# Design review: a minibinder against a Chloroflexota heavy metal transporter

The starting design is a helical minibinder of 79 residues: SIDFEAALRALFRAFRASKHDQRAVETIVNTLSIIIRNHVRAMPPHMKQEYRNHLSAVRLYAKAPRLKREIERLKRILQ

Its target is a heavy metal transporter from a Chloroflexota bacterium, possibly a single domain of the protein: MASKTLKVPNISCEHCITTIKREVRALPGVSGVEGVVDSQEVTVVNDGEKTLEKAIETLKEIGYPPAE

The two are predicted to dock like this:
């Protein structure tokens, strides 16, 4: 189990966090998703590198691409 | 109406399932255009921002310049 915090500049309100949580939590191997509006950060608790890569692709597909 | 929100969600799910199929992306963009133009006045500001973000993702996968231009028009309508 691993945890990765990503900067997501398109986060502007709690509704953004709600959308991100819904879509990323649905991925197999994701056990937790938390977001902070003020810092524009998303933390993904995952079971490995391949799951994290899918979480990042999901973020891109829903319009919340991580910085870097 | 809440019904158009469900339609928009279904269209973006279809986009994610078919994002590399340009004919599917074209159909989805055309349908998004109809729904957004008909319902934009019923969309609260946070929903407009949400769908501007979703449309930016669609633009990355839409290859045809006409589709890119339509997506940009929709994002402007949602401002």
């Amino acid at each position: 189990m691993a945890s990765k915090t990503l900067k997501v500049p398109n986060i502007s309100c709690e509704h953004c966090i709600t959308t991100i949580k819904r879509e990323v939590r649905a991925l197999p191997g994701v056990s937790g998703v938390e977001g902070v509006v003020d810092s524009q950060e998303v933390t993904v608790v995952n079971d490995g590198e391949k799951t994290l890569e899918k979480a990042i692709e999901t973020l891109k597909e829903i319009g919340y691409p991580p910085a870097e | 109406s809440i019904d158009f929100e469900a339609a928009l969600r279904a269209l973006f799910r279809a986009f994610r399932a078919s994002k590399h199929d340009q004919r599917a992306v074209e159909t989805i963009v055309n349908t998004l255009s109809i729904i957004i133009r008909n319902h934009v006045r019923a969309m609260p500001p946070h929903m407009k921002q949400e769908y501007r973000n979703h449309l930016s993702a669609v633009r990355l996968y839409a290859k045809a310049p006409r589709l890119k231009r339509e997506i940009e028009r929709l994002k402007r309508i949602l401002q």

The binder sits on the target mainly through helices 1 and 3. On helix 1, Arg16 forms salt bridges with target Glu23 and Glu61 and rests against Ile62. Binder Lys19, in the following loop, also pairs with target Glu61.

Along helix 3, His46 touches target His15, Asn53 lies against target Asn10, Gly63 and Tyr64, and Ala57 meets target Glu61. Hydrogen bonds run from binder Glu50, Asn53, His54 and Tyr61 to the target's Thr19, Tyr64, Ile62 backbone and Glu57, respectively.

All structures and changes in binding here are predictions, not measurements. Each candidate makes one substitution in the template, meaning the best design so far.

## 1. I36V

The bottom line on I36V is greatly improved predicted binding. Neither isoleucine nor valine at this helix 2 position keeps a contact with the target. Elsewhere, binder Arg9 settles against target Arg22, and binder Phe12 against target Thr19 and Glu23. Binder Arg16 and His54 lose their contacts with target Ile62, and binder Asn53 stops packing against target Tyr64.

The smaller side chain may let the helices seat differently, an indirect effect. This candidate becomes the template.

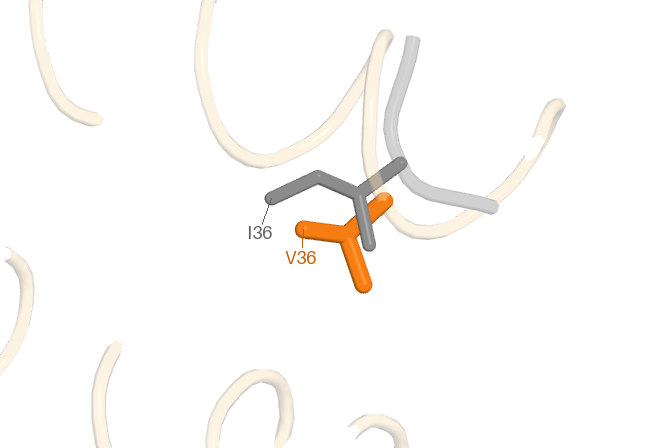
I36V, with the old side chain in gray and the new in orange; target residues, blue in close-ups, are too distant to appear here. The close-ups each come from a single predicted structure, whose polar contacts are dashed; the text follows the consensus of the predictions, so the two can differ.

## 2. A57I

After A57I, predicted affinity is far lower. Alanine on helix 3 touches target Glu61, whereas isoleucine meets target Lys60, Gly63 and Pro65. Binder Gln49 gains hydrogen bonds to target Asn10 and Ser12, but binder Lys19 no longer lies against Glu61. The branched side chain probably pushes the binder out of its preferred seat, at a cost the new contacts do not repay.

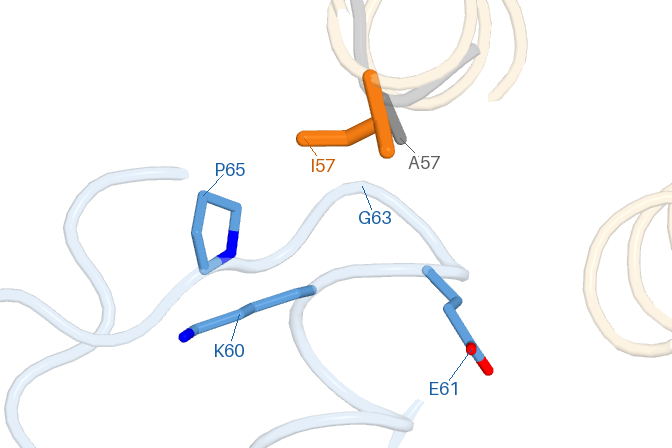
A57I beside target Lys60, Glu61, Gly63 and Pro65.

## 3. R16E

The change is R16E, and the modelled hold on the target is much looser. Arginine bridges target Glu23 and Glu61; with glutamate in its place, the binder cannot be placed reliably. The likely cause is charge reversal, which removes the salt bridges and brings an acid toward an already acidic patch.

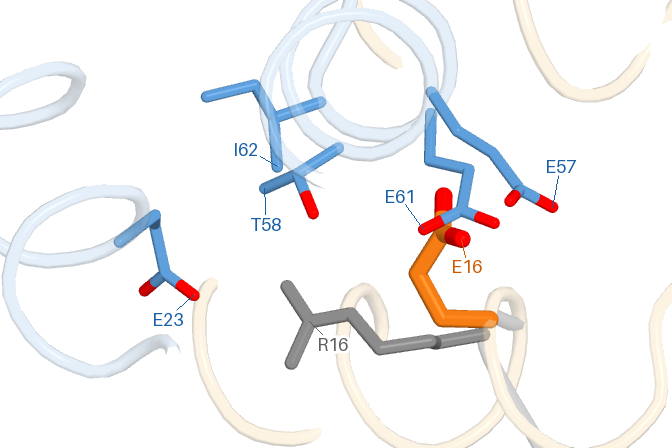
R16E laid onto the template's pose, with target Glu23, Glu57, Thr58, Glu61 and Ile62.

## 4. E5L

What E5L does to predicted binding is reduce it sharply. Glu5 on helix 1 forms a salt bridge with target Arg22, while leucine finds no lasting partner. Binder Arg9 also leaves Arg22, and binder Phe12 leaves target Thr19, although helix 3 gains hydrogen bonds to target Tyr64 and the Ile62 backbone. This suggests that the salt bridge helps hold the start of helix 1 against the target.

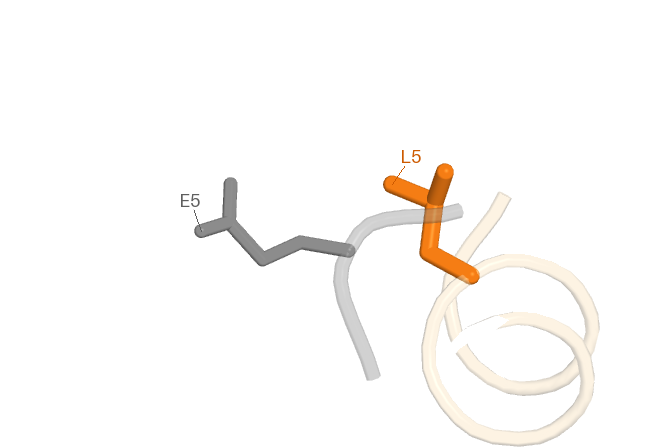
E5L, with the old binder laid onto the new pose and no target residue near enough to draw.

## 5. R76K

Against this target, the R76K candidate is predicted to bind about as well as the template. Neither arginine nor lysine at this helix 4 position has a stable target contact, and the positive charge is preserved, so little effect is unsurprising. The template keeps Arg76.

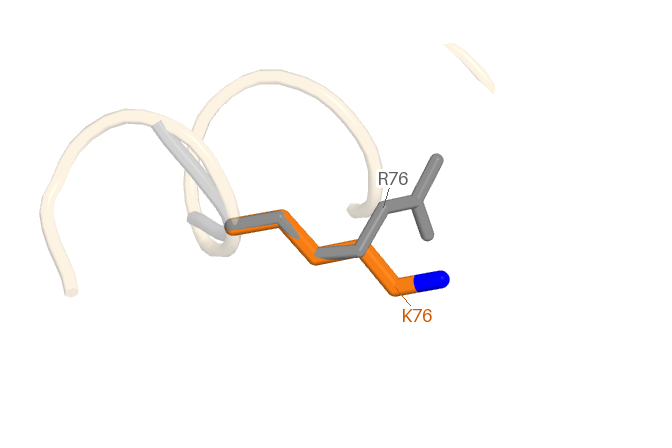
R76K, with no target residue close enough to show.

## 6. E50I

Placed in the template, E50I shifts computed binding unfavorably. Glu50 on helix 3 hydrogen-bonds to target Thr19 and Tyr64. Isoleucine rests against Thr19, but its side chain cannot accept hydrogen bonds. That packing and a new bond from binder Gln49 to target Ser12 apparently fall short of replacing the carboxylate.

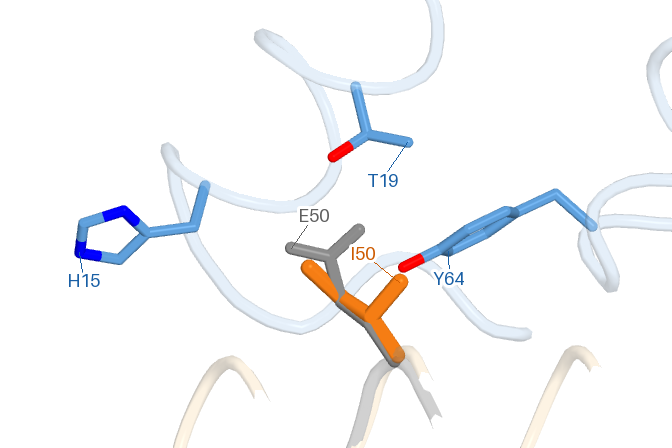
E50I with target His15, Thr19 and Tyr64.

## 7. F12H

The bottom line on F12H is much poorer predicted binding. From helix 1, phenylalanine spans target Thr19, Glu23 and Ile62, while histidine keeps only Ile62. A smaller, more polar ring is probably a poor cover for the nonpolar parts of these side chains.

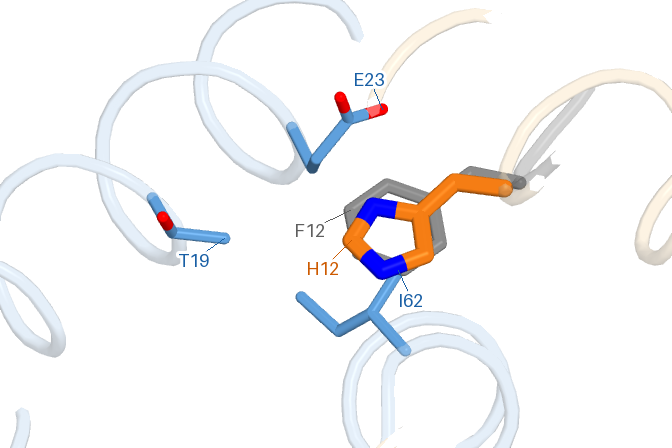
F12H with target Thr19, Glu23 and Ile62.

## 8. E5F

After E5F, affinity is predicted to be lower. The salt bridge to target Arg22 gives way to packing against Arg22 and Thr19. Staying in touch with the target may explain why phenylalanine costs less than leucine, but both results point to the value of a negative charge here.

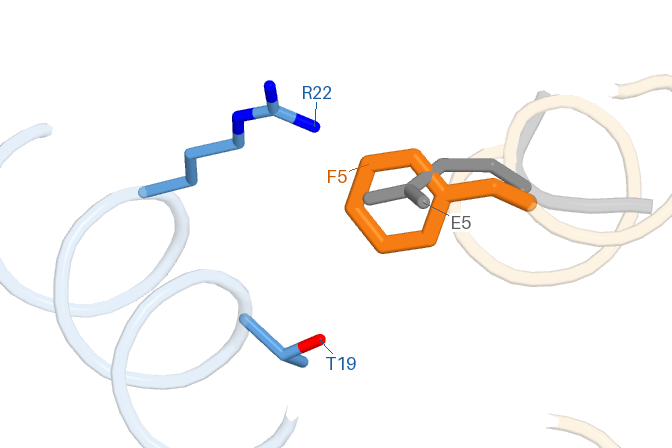
E5F beside target Thr19 and Arg22.

## 9. A57R

With A57R as the change, the binder's predicted hold is far looser. Alanine fits against target Glu61, but the arginine candidate has no dependable bound arrangement. A positive charge might seem suited to a neighboring glutamate; taken with isoleucine, the result suggests that lack of room matters more.

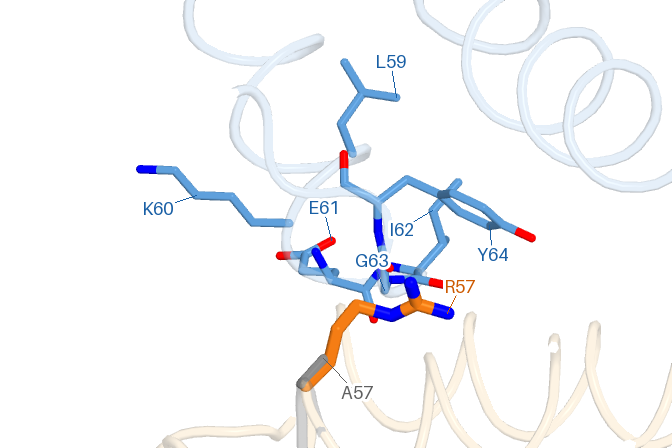
A57R laid onto the template's pose, with target residues Leu59 through Tyr64.

## 10. F12M

Relative to the template, F12M greatly reduces modelled binding. Methionine still touches target Thr19 and Ile62 but misses Glu23. Binder Arg16 and Asn53 gain hydrogen bonds to target Thr58 and Tyr64, respectively, while binder Glu50 loses its bond to Tyr64 and binder His54 its bond to the target's Glu61 backbone. Hydrophobicity alone seems insufficient: both replacements for Phe12 lack its broad nonpolar ring.

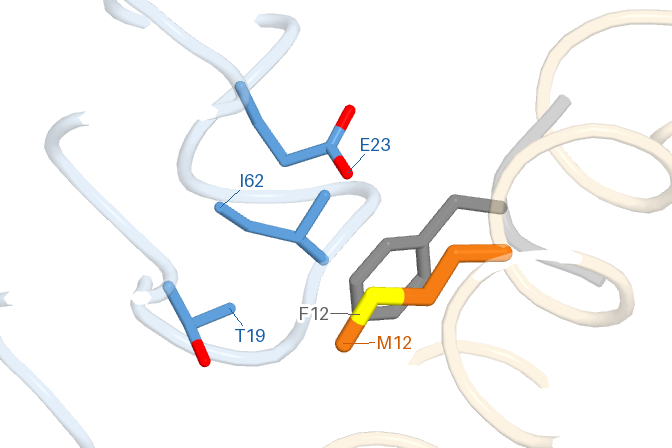
F12M with target Thr19, Glu23 and Ile62.

## 11. A57L

The A57L candidate is predicted to be a far worse binder than the template. Where alanine sits against target Glu61, leucine yields no trustworthy placement from which to read contacts. Isoleucine, arginine and leucine differ in shape and charge but are all larger than alanine, making crowding the simplest shared explanation.

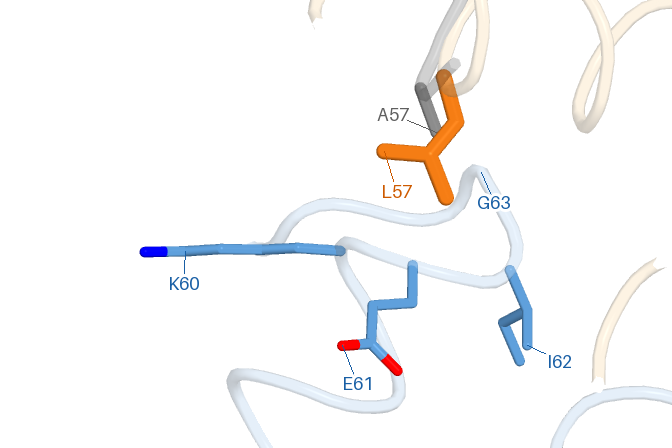
A57L with target Lys60, Glu61, Ile62 and Gly63.

## 12. F15L

F15L, when placed in the template, moves predicted binding in an unfavorable direction. Both side chains lean on target Glu61 from helix 1, so the contacts do not explain the loss. The larger ring may fill the space better or support the binder's own fold.

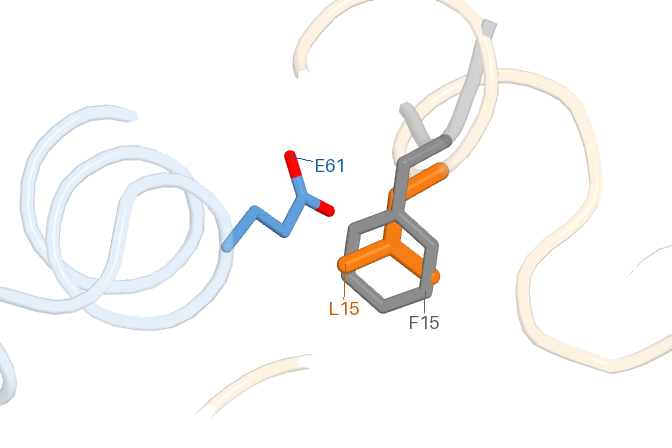
F15L beside target Glu61.

## 13. R9K

For R9K, the bottom line is poorer computed binding. Like arginine, lysine on helix 1 lies against target Arg22, keeping positive charges close together. Binder Arg13 even gains a salt bridge to target Glu23. These contacts offer no clear reason for the decline, and the template still carries only I36V.

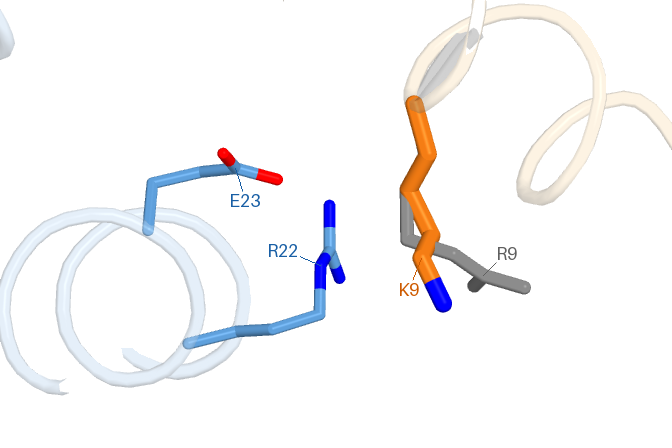
R9K with target Arg22 and Glu23.

## 14. H54F

After H54F, predicted affinity is higher. His54 on helix 3 hydrogen-bonds to the backbone of target Glu61; phenylalanine gives up that bond and presses against target Ile62. Covering this nonpolar side chain, which binder Phe12 also touches, is plausibly worth more than a hydrogen bond that competes with water. H54F joins I36V in the template.

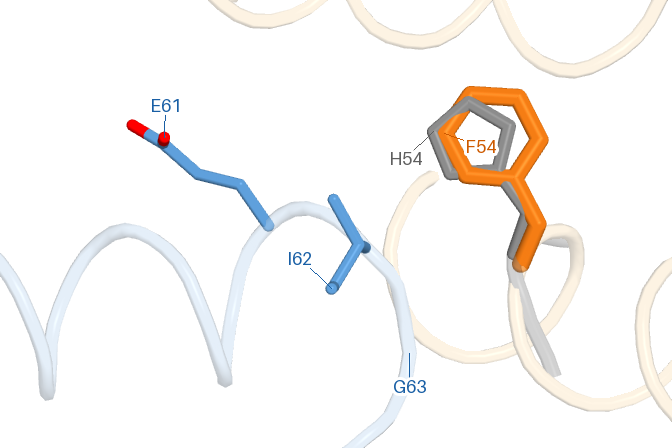
H54F with target Glu61, Ile62 and Gly63.

## 15. R9S

The change is R9S, and the modelled hold is neither appreciably tighter nor looser. Arginine packs against target Arg22 despite their like charges, whereas serine hydrogen-bonds to it. The lost packing may be balanced by the new bond and relief from repulsion. The template keeps Arg9.

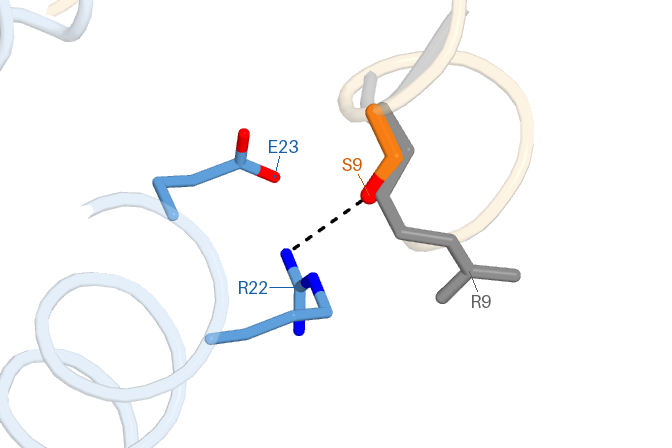
R9S with target Arg22 and Glu23.

## 16. R13E

What R13E does to expected binding is reduce it. Neither residue at this helix 1 position has a persistent target contact, so no lost contact accounts for the result. Longer-range electrostatics may contribute, since a positive charge turns negative near target Glu23.

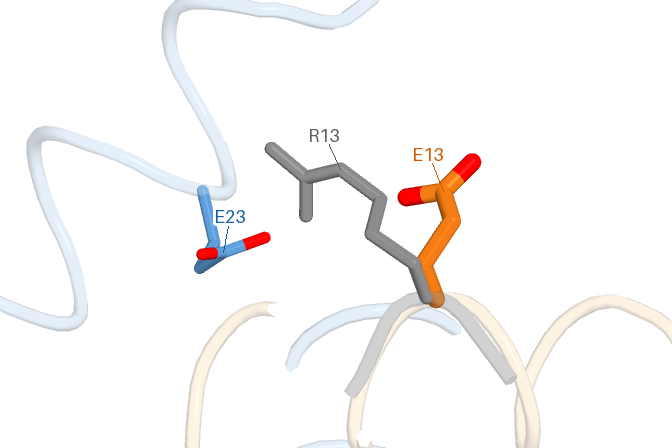
R13E with target Glu23.

## 17. E50D

Against the target, the E50D candidate is predicted to bind far worse than the template. Aspartate retains the hydrogen bonds to target Thr19 and Tyr64 and adds packing against Thr19, while binder Asn53 comes to rest on Tyr64. The contacts alone leave the loss unexplained. Perhaps the shorter side chain makes the same bonds only with strained geometry; together with E50I, this suggests that both polarity and reach matter.

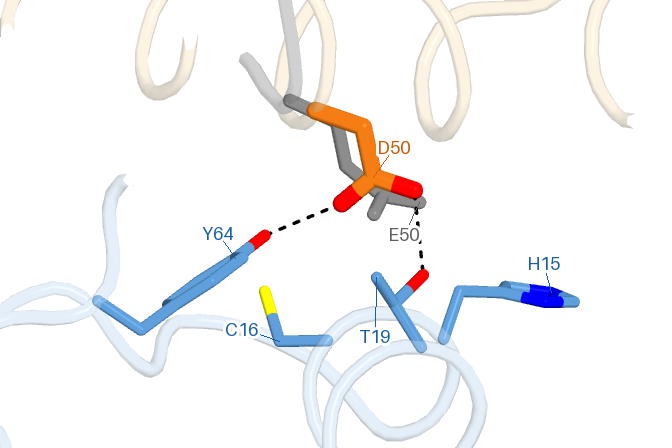
E50D with target His15, Cys16, Thr19 and Tyr64.

## The resulting design

The best design overall carries I36V and H54F. It is predicted to bind far better than the start, and its interface is modelled with confidence.

Its sequence is: SIDFEAALRALFRAFRASKHDQRAVETIVNTLSIIVRNHVRAMPPHMKQEYRNFLSAVRLYAKAPRLKREIERLKRILQ

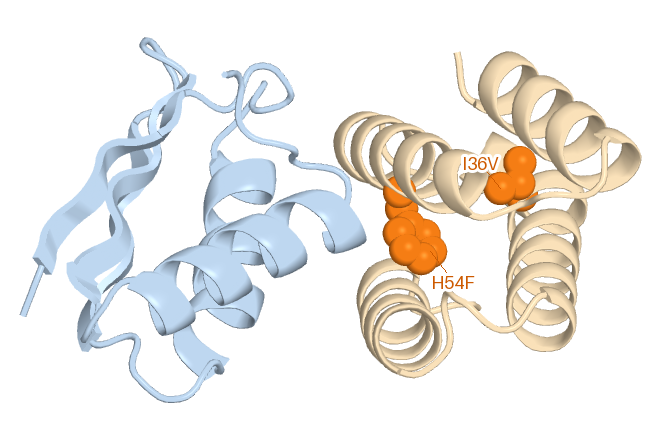
The whole final complex, with the target pale blue, the binder pale orange and the side chains changed by I36V and H54F as orange spheres.

## What this target wants from a binder

The predictions favor matched charges around a nonpolar center. Binder Arg16 pairs with target Glu23 and Glu61, and binder Glu5 with target Arg22. Binder Lys19 adds salt bridges to target Glu57 and Glu61, though no candidate tests it. At the center, the favored side chains are phenylalanines at binder positions 12 and 54, both against target Ile62, with binder Phe15 alongside on target Glu61.

On helix 3, the predictions favor glutamate at position 50, reaching target Thr19 and Tyr64, and a small residue at 57, although Ala57 itself has no steady contact in the final complex. Binder His46 and Asn53 also contact the target but are untested. Away from the interface, valine is strongly preferred to isoleucine at binder position 36.

The binder substitutions that the predictions argue against are bulky residues at 57, glutamate at 13 or 16, hydrophobic replacements for Glu5 or Glu50, aspartate at 50, and smaller or more flexible replacements for Phe12 or Phe15. Position 9 accepts serine but fares worse with lysine, in different templates, so it offers no simple rule. Neither a conservative substitution nor an added contact guarantees that predicted binding will hold.